Student: The target is a DnaJ domain-containing protein from an unclassified Wolbachia. Its site is mostly helical, a hydrophobic patch bordered by charged side chains and a loop.

The target sequence is: MGQHFKLTGQEFCDNADLFNVLEIEAKQVIGKDHQELSSVLKKQYRKLILVHHPDKGGNEERFKNLDKAYKELNAYIEPLKSGDPCVKISVDDESDGHLTAREFHYRKKLFEKLNITEEEVRGRNFAELASILEKKAAR

The starting minibinder, 77 residues long, is: SMRENVYAGFNILLSAMLGPRHAVFVESLVEKLRSEEFSSEEIDRLIDELREYAKKYGLYNEKRIMIIREFLKKFLQ

Here is the predicted structure of the unmutated complex.
């Protein structure tokens, strides 16, 4: 029984900051499937953008954070459609040069062409990524 | 082929540096590398183009740019 269709408590905790931006409590999402989760995300997003939209005098930074959290959580839960575990997306570390799961999936076909797994590059900085790519491209 | 692997690596590095919002520029630079003779002079010209683009959009990072340059130049034979 490969049952990873529902968000776990650990997956919630790993993204508590994003759920907090959308003002979503654990009880609203733990144990829910992709369809239920998507509905909760959309409802909260729509509610909060009405309050914080710049056209209504809302805080622009809050609005941008709402949009970011909504998009990232939707990406995070996407694997639940297929019964796969969610993949954490690090959003706070682009300046440190770490490759995120989102960046791997964005260019997945290119990584596959080079026979590079996510495990090989996850957490690597820019120089380390370039070194891996150099070695793989020379083969 | 090895050359196709080099283009893929270049694409990955540019994408990691510039992000998905600049995918059109990334693809254009990869296509220029693919369509031109693979030479030290062409590489430096493309790197200059990258540098000016990155400065324009607030993404300038000379260390990363030089890492990309050295990645490409290691395949000059």
């Amino acid at each position: 029984m490969g049952q990873h269709f529902k968000l776990t408590g650990q997956e919630f905790c790993d993204n508590a900051d994003l759920f907090n931006v959308l003002e979503i409590e654990a009880k609203q999402v733990i144990g829910k499937d992709h369809q239920e989760l998507s509905s909760v995300l959309k409802k909260q997003y729509r509610k909060l953008i009405l309050v914080h939209h710049p056209d209504k005098g809302g805080n622009e930074e809050r609005f941008k954070n709402l949009d970011k959290a909504y998009k990232e959580l939707n990406a995070y839960i996407e694997p639940l459609k297929s019964g796969d575990p969610c993949v954490k997306i690090s959003v706070d570390d682009e300046s440190d040069g770490h490759l995120t799961a989102r960046e791997f999936h964005y260019r997945k076909k290119l990584f596959e062409k080079l026979n590079i797994t996510e495990e090989e590059v996850r957490g690597r900085n820019f120089a380390e990524l370039a070194s891996i790519l150099e070695k793989k491209a020379a083969r | 082929s090895m050359r196709e692997n080099v283009y893929a690596g270049f694409n990955i590095l540019l994408s990691a540096m510039l992000g998905p919002r600049h995918a059109v520029f990334v693809e254009s630079l990869v296509e220029k590398l693919r369509s031109e003779e693979f030479s030290s002079e062409e590489i430096d010209r493309l790197i200059d183009e990258l540098r000016e683009y990155a400065k324009k959009y607030g993404l300038y990072n000379e260390k990363r740019i030089m890492i990309i340059r050295e990645f490409l130049k290691k395949f000059l034979q």

How do they fit together?

Tutor: All the structures and binding effects here are computed rather than measured, and may be mistaken. Binder helix 1 lays I12 and L13 against a patch that includes target L110, F111, F126 and L133. Binder helix 4 runs from target F126 toward E134 and A138. Each step mutates the best design so far.

Student: What happens with G9W in helix 1 and R64I in helix 4?

Tutor: The pair ranks far worse and is dropped. Binder G9 only grazes target L114 and L133, so tryptophan may not fit, while binder R64 rests on target F126. The variant has no reliable pose, and neither mutation can be blamed alone.

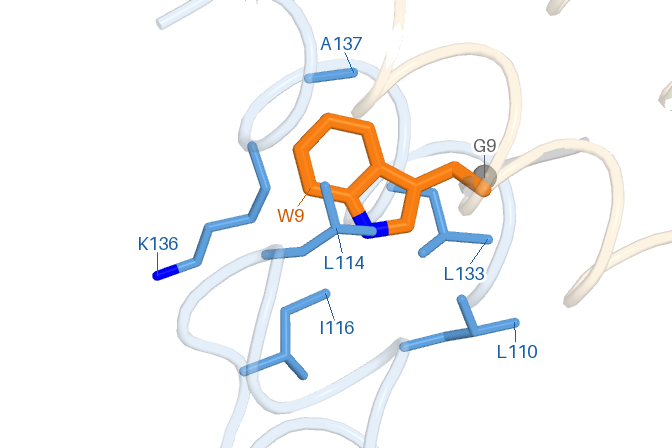
G9W is overlaid on the earlier pose near target L114 and L133, with the old residue gray, the new orange and target residues blue. These views use one predicted model apiece and draw its polar contacts as dashes; a bond that most other predictions lack is treated as absent in the text.

Student: And P20L, in the loop after helix 1?

Tutor: Predicted binding is about the same, so proline stays. Leucine keeps proline's contact with target Y106 and also reaches E103, with no evident benefit.

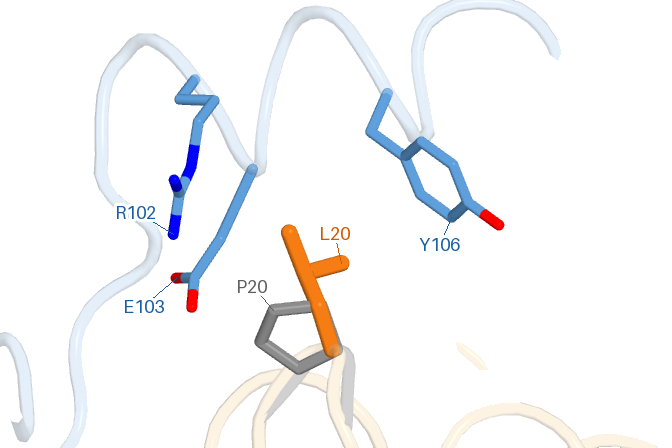
P20L is shown beside target R102, E103 and Y106.

Student: What about R64I with F71R, both in helix 4?

Tutor: The modelled interface deteriorates sharply, and both are discarded. Originally, binder R64 touches target F126, and binder F71 lies against target L133 and E134. Putting a charge beside that leucine could be costly, but the variant cannot be placed with confidence. R64I, shared with the first step, is also a suspect.

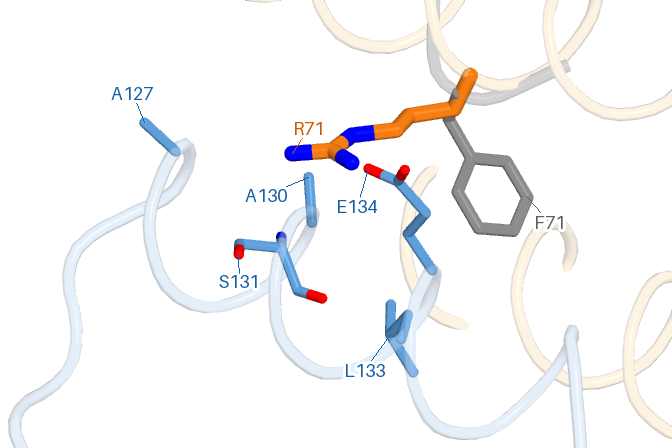
F71R is overlaid on the earlier pose near target A130, L133 and E134.

Student: How does N11D in helix 1 fare?

Tutor: It is predicted to strengthen binding and is carried forward. Asparagine hydrogen-bonds to target R107; aspartate, similar in size but negative, forms a salt bridge with it and still touches target L110. That pairing plausibly explains the gain, although binder E27 loses its own bridge to the same arginine.

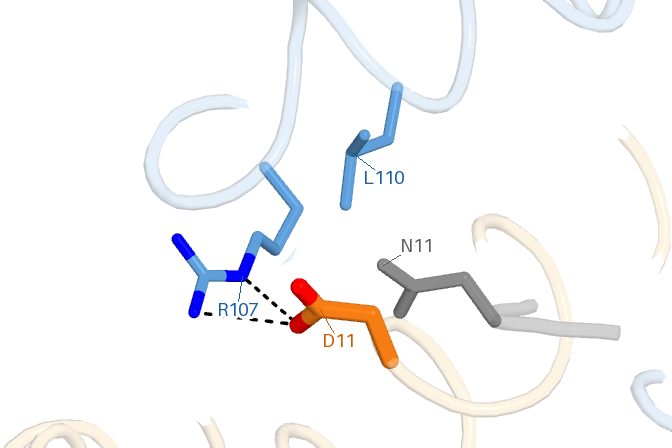
N11D is shown with target R107 and L110.

Student: What does S15Q do, one helical turn along?

Tutor: Predicted binding is weaker, so serine remains. Serine touches target Y106 and hydrogen-bonds to R107. Glutamine instead lies against R107 with a hydrogen bond involving backbone, the pose shifts, and binder D11 loses its salt bridge. The longer side chain may crowd this corner.

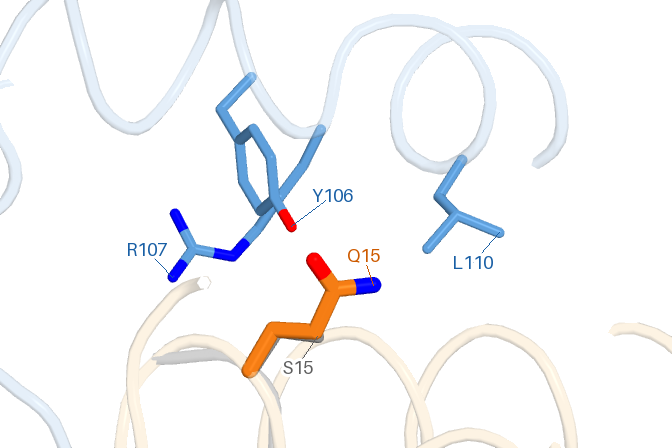
S15Q appears with target Y106, R107 and L110.

Student: And M17A, also in helix 1?

Tutor: The ranking hardly moves, and methionine is retained. Alanine still contacts target F126 in a shifted pose, suggesting that methionine's length is not essential.

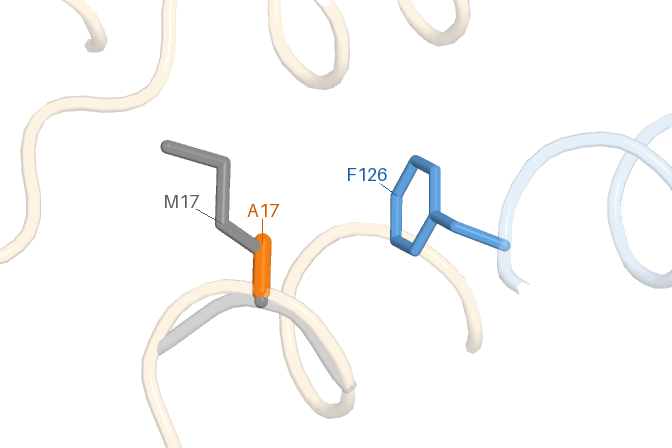
M17A is shown next to target F126.

Student: What comes of E4K with A8Q, early in helix 1?

Tutor: Together they are predicted to weaken binding greatly, and neither is kept. Reversing the charge at binder position 4 removes a salt bridge to target K113. Glutamine at position 8 extends alanine's contact with target L114 to L110 and K113, but the pose moves and binder S15 loses its hydrogen bond to target R107. Charge, bulk or both could be responsible.

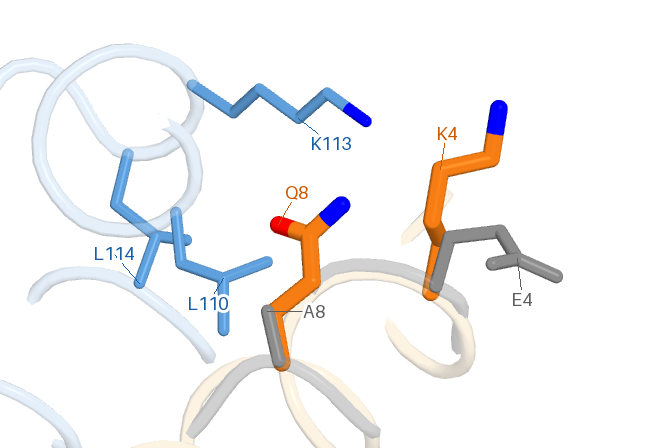
E4K and A8Q are shown with target L110, K113 and L114.

Student: What about L13F, in the middle of that helix?

Tutor: It ranks worse, so leucine stays. Leucine nestles among target F126, L129, A130 and L133, whereas phenylalanine misses L129. Binder N5 gains a hydrogen bond to the target backbone, but binder M2 and K74 lose packing, and binder R34 approaches the similarly charged target K113. The rigid ring seems a poorer fit than branched leucine.

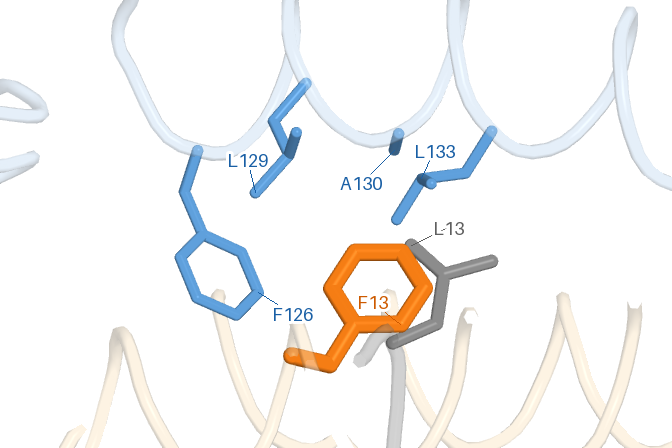
L13F is shown among target F126, L129, A130 and L133.

Student: And A16K in helix 1 with V24D in helix 2?

Tutor: The modelled interface improves, and both join D11 in the best design so far. Alanine touches only target F126. In a shifted pose, lysine keeps that contact, lies along target L99 and E103, forms a salt bridge with E103 and hydrogen-bonds to the backbone of H98. Its hydrocarbon stem and charged tip appear to suit this border between oily and polar surfaces. Binder position 24 has no lasting target contact before or after, so lysine is the likelier contributor, though this step does not separate them.

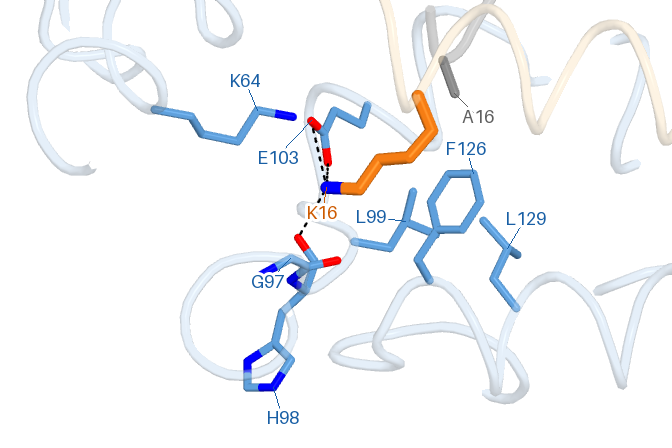
A16K is shown with target H98, L99, E103 and F126.

Student: What do M66E and E70R do in helix 4?

Tutor: They leave predicted binding essentially unchanged and are not adopted. Neither position steadily engages the target in either version, although binder S15 loses its contact with target Y106.

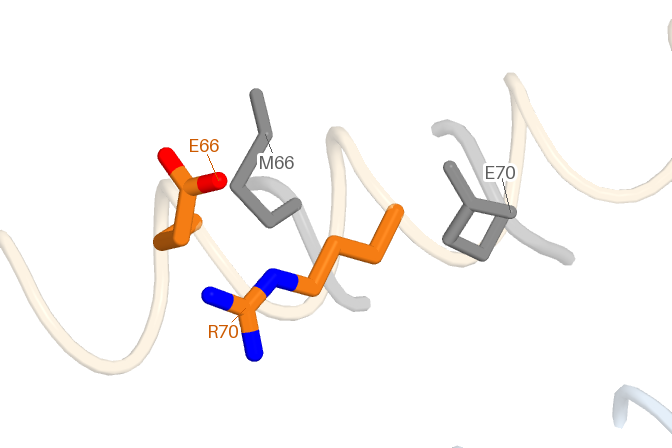
M66E and E70R are shown with no target residue near enough to draw.

Student: How about P20W in the loop?

Tutor: It ranks about level, and proline stays. Tryptophan meets target Y106 just as proline does. Taken with P20L, this suggests that extra hydrophobic bulk offers little here.

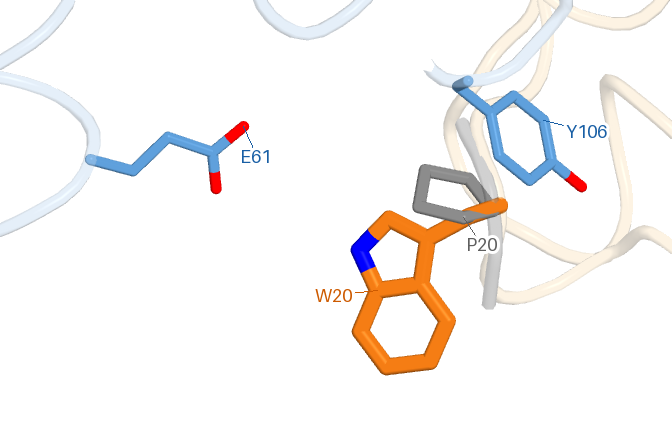
P20W appears with target E61 and Y106.

Student: What if D11N restores the original asparagine?

Tutor: Predicted binding is much the same, and D11 is kept. The contact with target L110 survives, while the salt bridge to R107 goes. As the pose shifts, binder E27 regains its bridge to that arginine, perhaps compensating. Aspartate's earlier advantage thus seems to depend on the surrounding design.

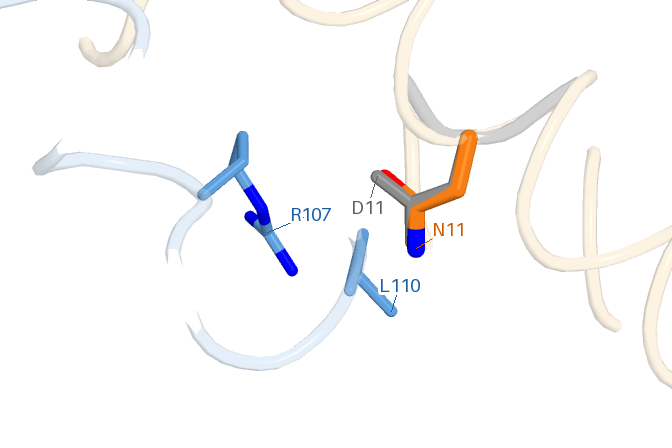
D11N is shown beside target R107 and L110.

Student: And M2G with F75V, near opposite ends of the binder?

Tutor: The modelled interface holds steady, and neither is taken up. Glycine gives up methionine's packing against target A138 and merely brushes A137 and R139. Valine keeps phenylalanine's contacts with target E134 and A137 but misses A138. Possibly offsetting this, binder N5 hydrogen-bonds to the backbone of target K136, and binder F71 reaches target A137.

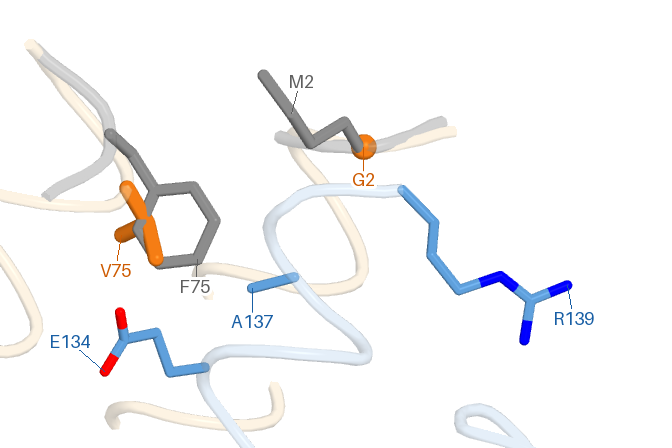
M2G and F75V are shown with target E134, A137 and R139.

Student: What follows from A8V and K16R in helix 1?

Tutor: They are predicted to weaken binding and are set aside. Valine adds target K113 to alanine's contacts with L110 and L114. Arginine keeps the bridge to target E103, but its hydrogen bond goes to the backbone of G97 instead of H98. The pose shifts, and binder E4 and D11 lose their salt bridges. Either larger side chain might be displacing the helix.

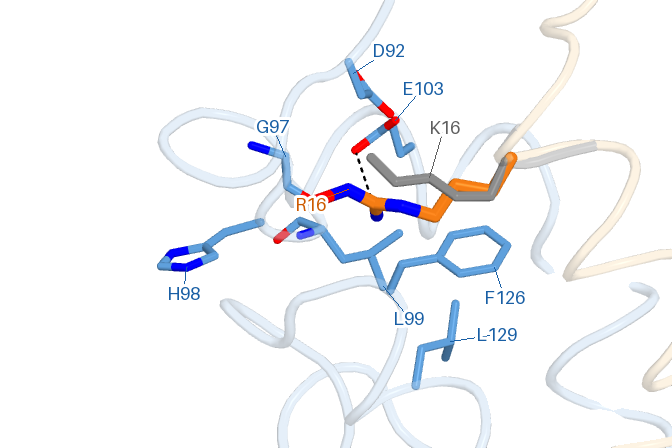
K16R is shown near target G97, H98, L99 and E103.

Student: What about R21K, in the loop after helix 1?

Tutor: There is no appreciable change in rank, so arginine remains. Both side chains are positive, and neither holds a contact with the target.

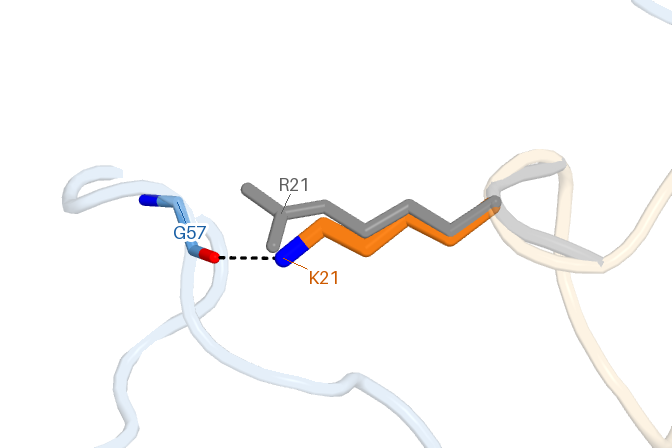
R21K is shown near target G57.

Student: And D11N combined with K16A?

Tutor: Predicted binding is far weaker, and the pair is rejected. Asparagine loses the bridge to target R107, while alanine keeps target F126 but gives up H98, L99 and E103. Since D11N alone makes little difference, the comparison points to the loss of binder K16, at least when position 11 is asparagine.

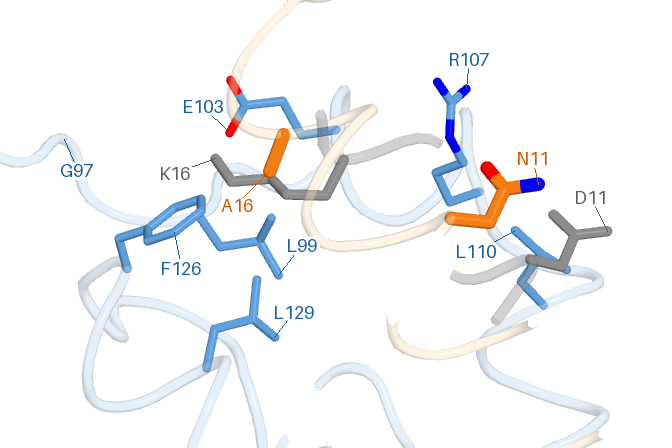
D11N and K16A appear with target L99, E103, R107 and F126.

Student: How does K16Y do with N61H, in the loop before helix 4?

Tutor: The modelled interface deteriorates, so neither is carried forward. Tyrosine hydrogen-bonds to the backbone of target H98 and L99 and reaches L129, but cannot replace lysine's salt bridge to E103. Histidine loses asparagine's hydrogen bond to target D93, and binder S15 loses its own to target R107. These losses may outweigh the added contacts, though each mutation's share is unknown.

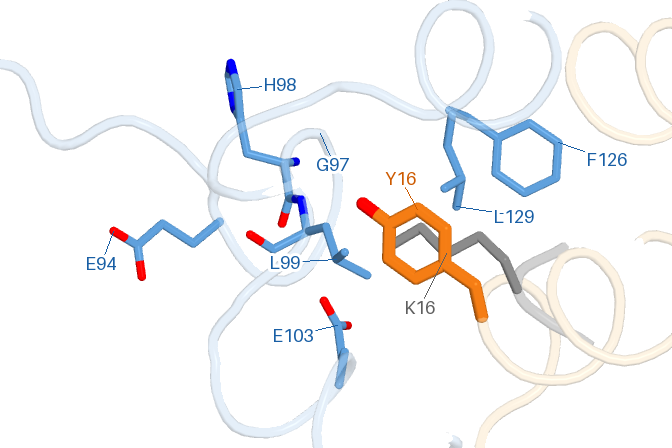
K16Y is shown with target H98, L99, E103, F126 and L129.

Student: What does L13F do now that the binder has K16 and D24?

Tutor: It again ranks worse, and leucine is retained. Contact with target L129 disappears as before, binder R34 nears target K113, and binder M17 comes away from target F126. Seeing this in both backgrounds supports a preference for leucine's shape.

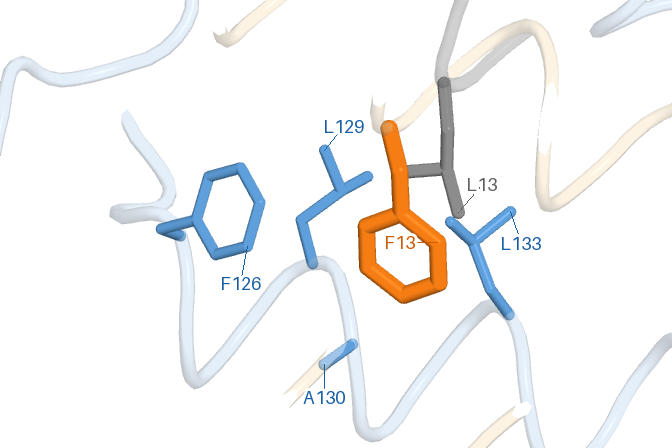
L13F appears beside target F126, L129, A130 and L133.

Student: And R21M in the loop with I67V in helix 4?

Tutor: Predicted binding stays about level, and neither is kept. Binder position 21 still has no stable partner on the target. Valine, a carbon shorter than isoleucine, preserves the contacts with target F126 and A127, which may explain the tolerance.

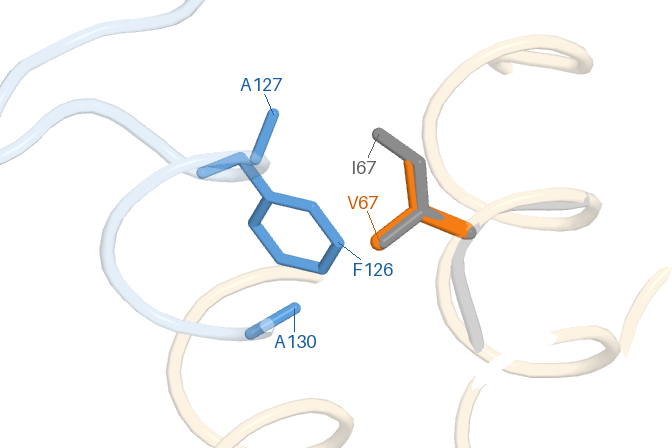
I67V is shown with target F126, A127 and A130.

Student: Which design is best overall?

Tutor: The one carrying N11D, A16K and V24D. It ranks far better than the start, and its interface is predicted with confidence.

Its sequence is: SMRENVYAGFDILLSKMLGPRHADFVESLVEKLRSEEFSSEEIDRLIDELREYAKKYGLYNEKRIMIIREFLKKFLQ

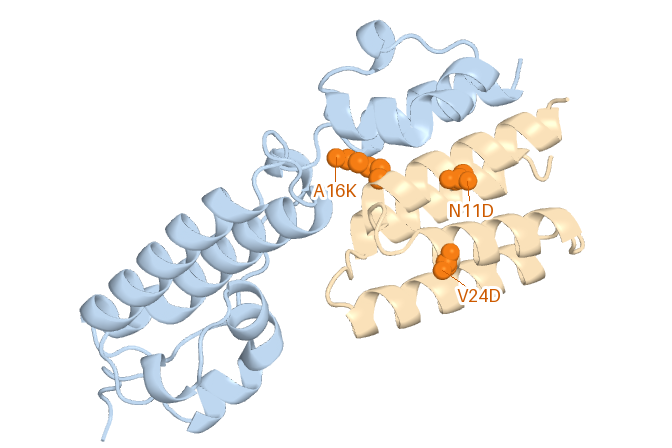
The final complex has the target in pale blue and the binder in pale orange, with N11D, A16K and V24D as orange spheres.

Student: So what does this target want from a binder?

Tutor: The predictions favor a close-fitting hydrophobic center with complementary charges around it. Binder I12 and L13 cover the target patch around F111, F126 and L133, with leucine preferred over phenylalanine at 13. Binder I67, I68, F71 and F75 extend that surface from helix 4.

At the rim, the best-supported choice is lysine at binder position 16, reaching target E103 and the H98 backbone. Target R107 appears suited by a small hydrogen-bonding serine at binder position 15 and a nearby acid, although binder D11 is dispensable once K16 and D24 are present. Binder E4, K63 and K74 pair with target K113, E94 and E134 respectively, and binder N61 hydrogen-bonds to target D93, but none of these is tested alone.

The predictions disfavor glutamine at binder position 15. They also suggest caution with bulk at 8 or 9, charge reversal at 4, replacing K16, and R64I or F71R, though that evidence comes from paired mutations. The changes tried at binder positions 2, 17, 20, 21, 66, 67, 70 and 75 bring no clear predicted gain or loss.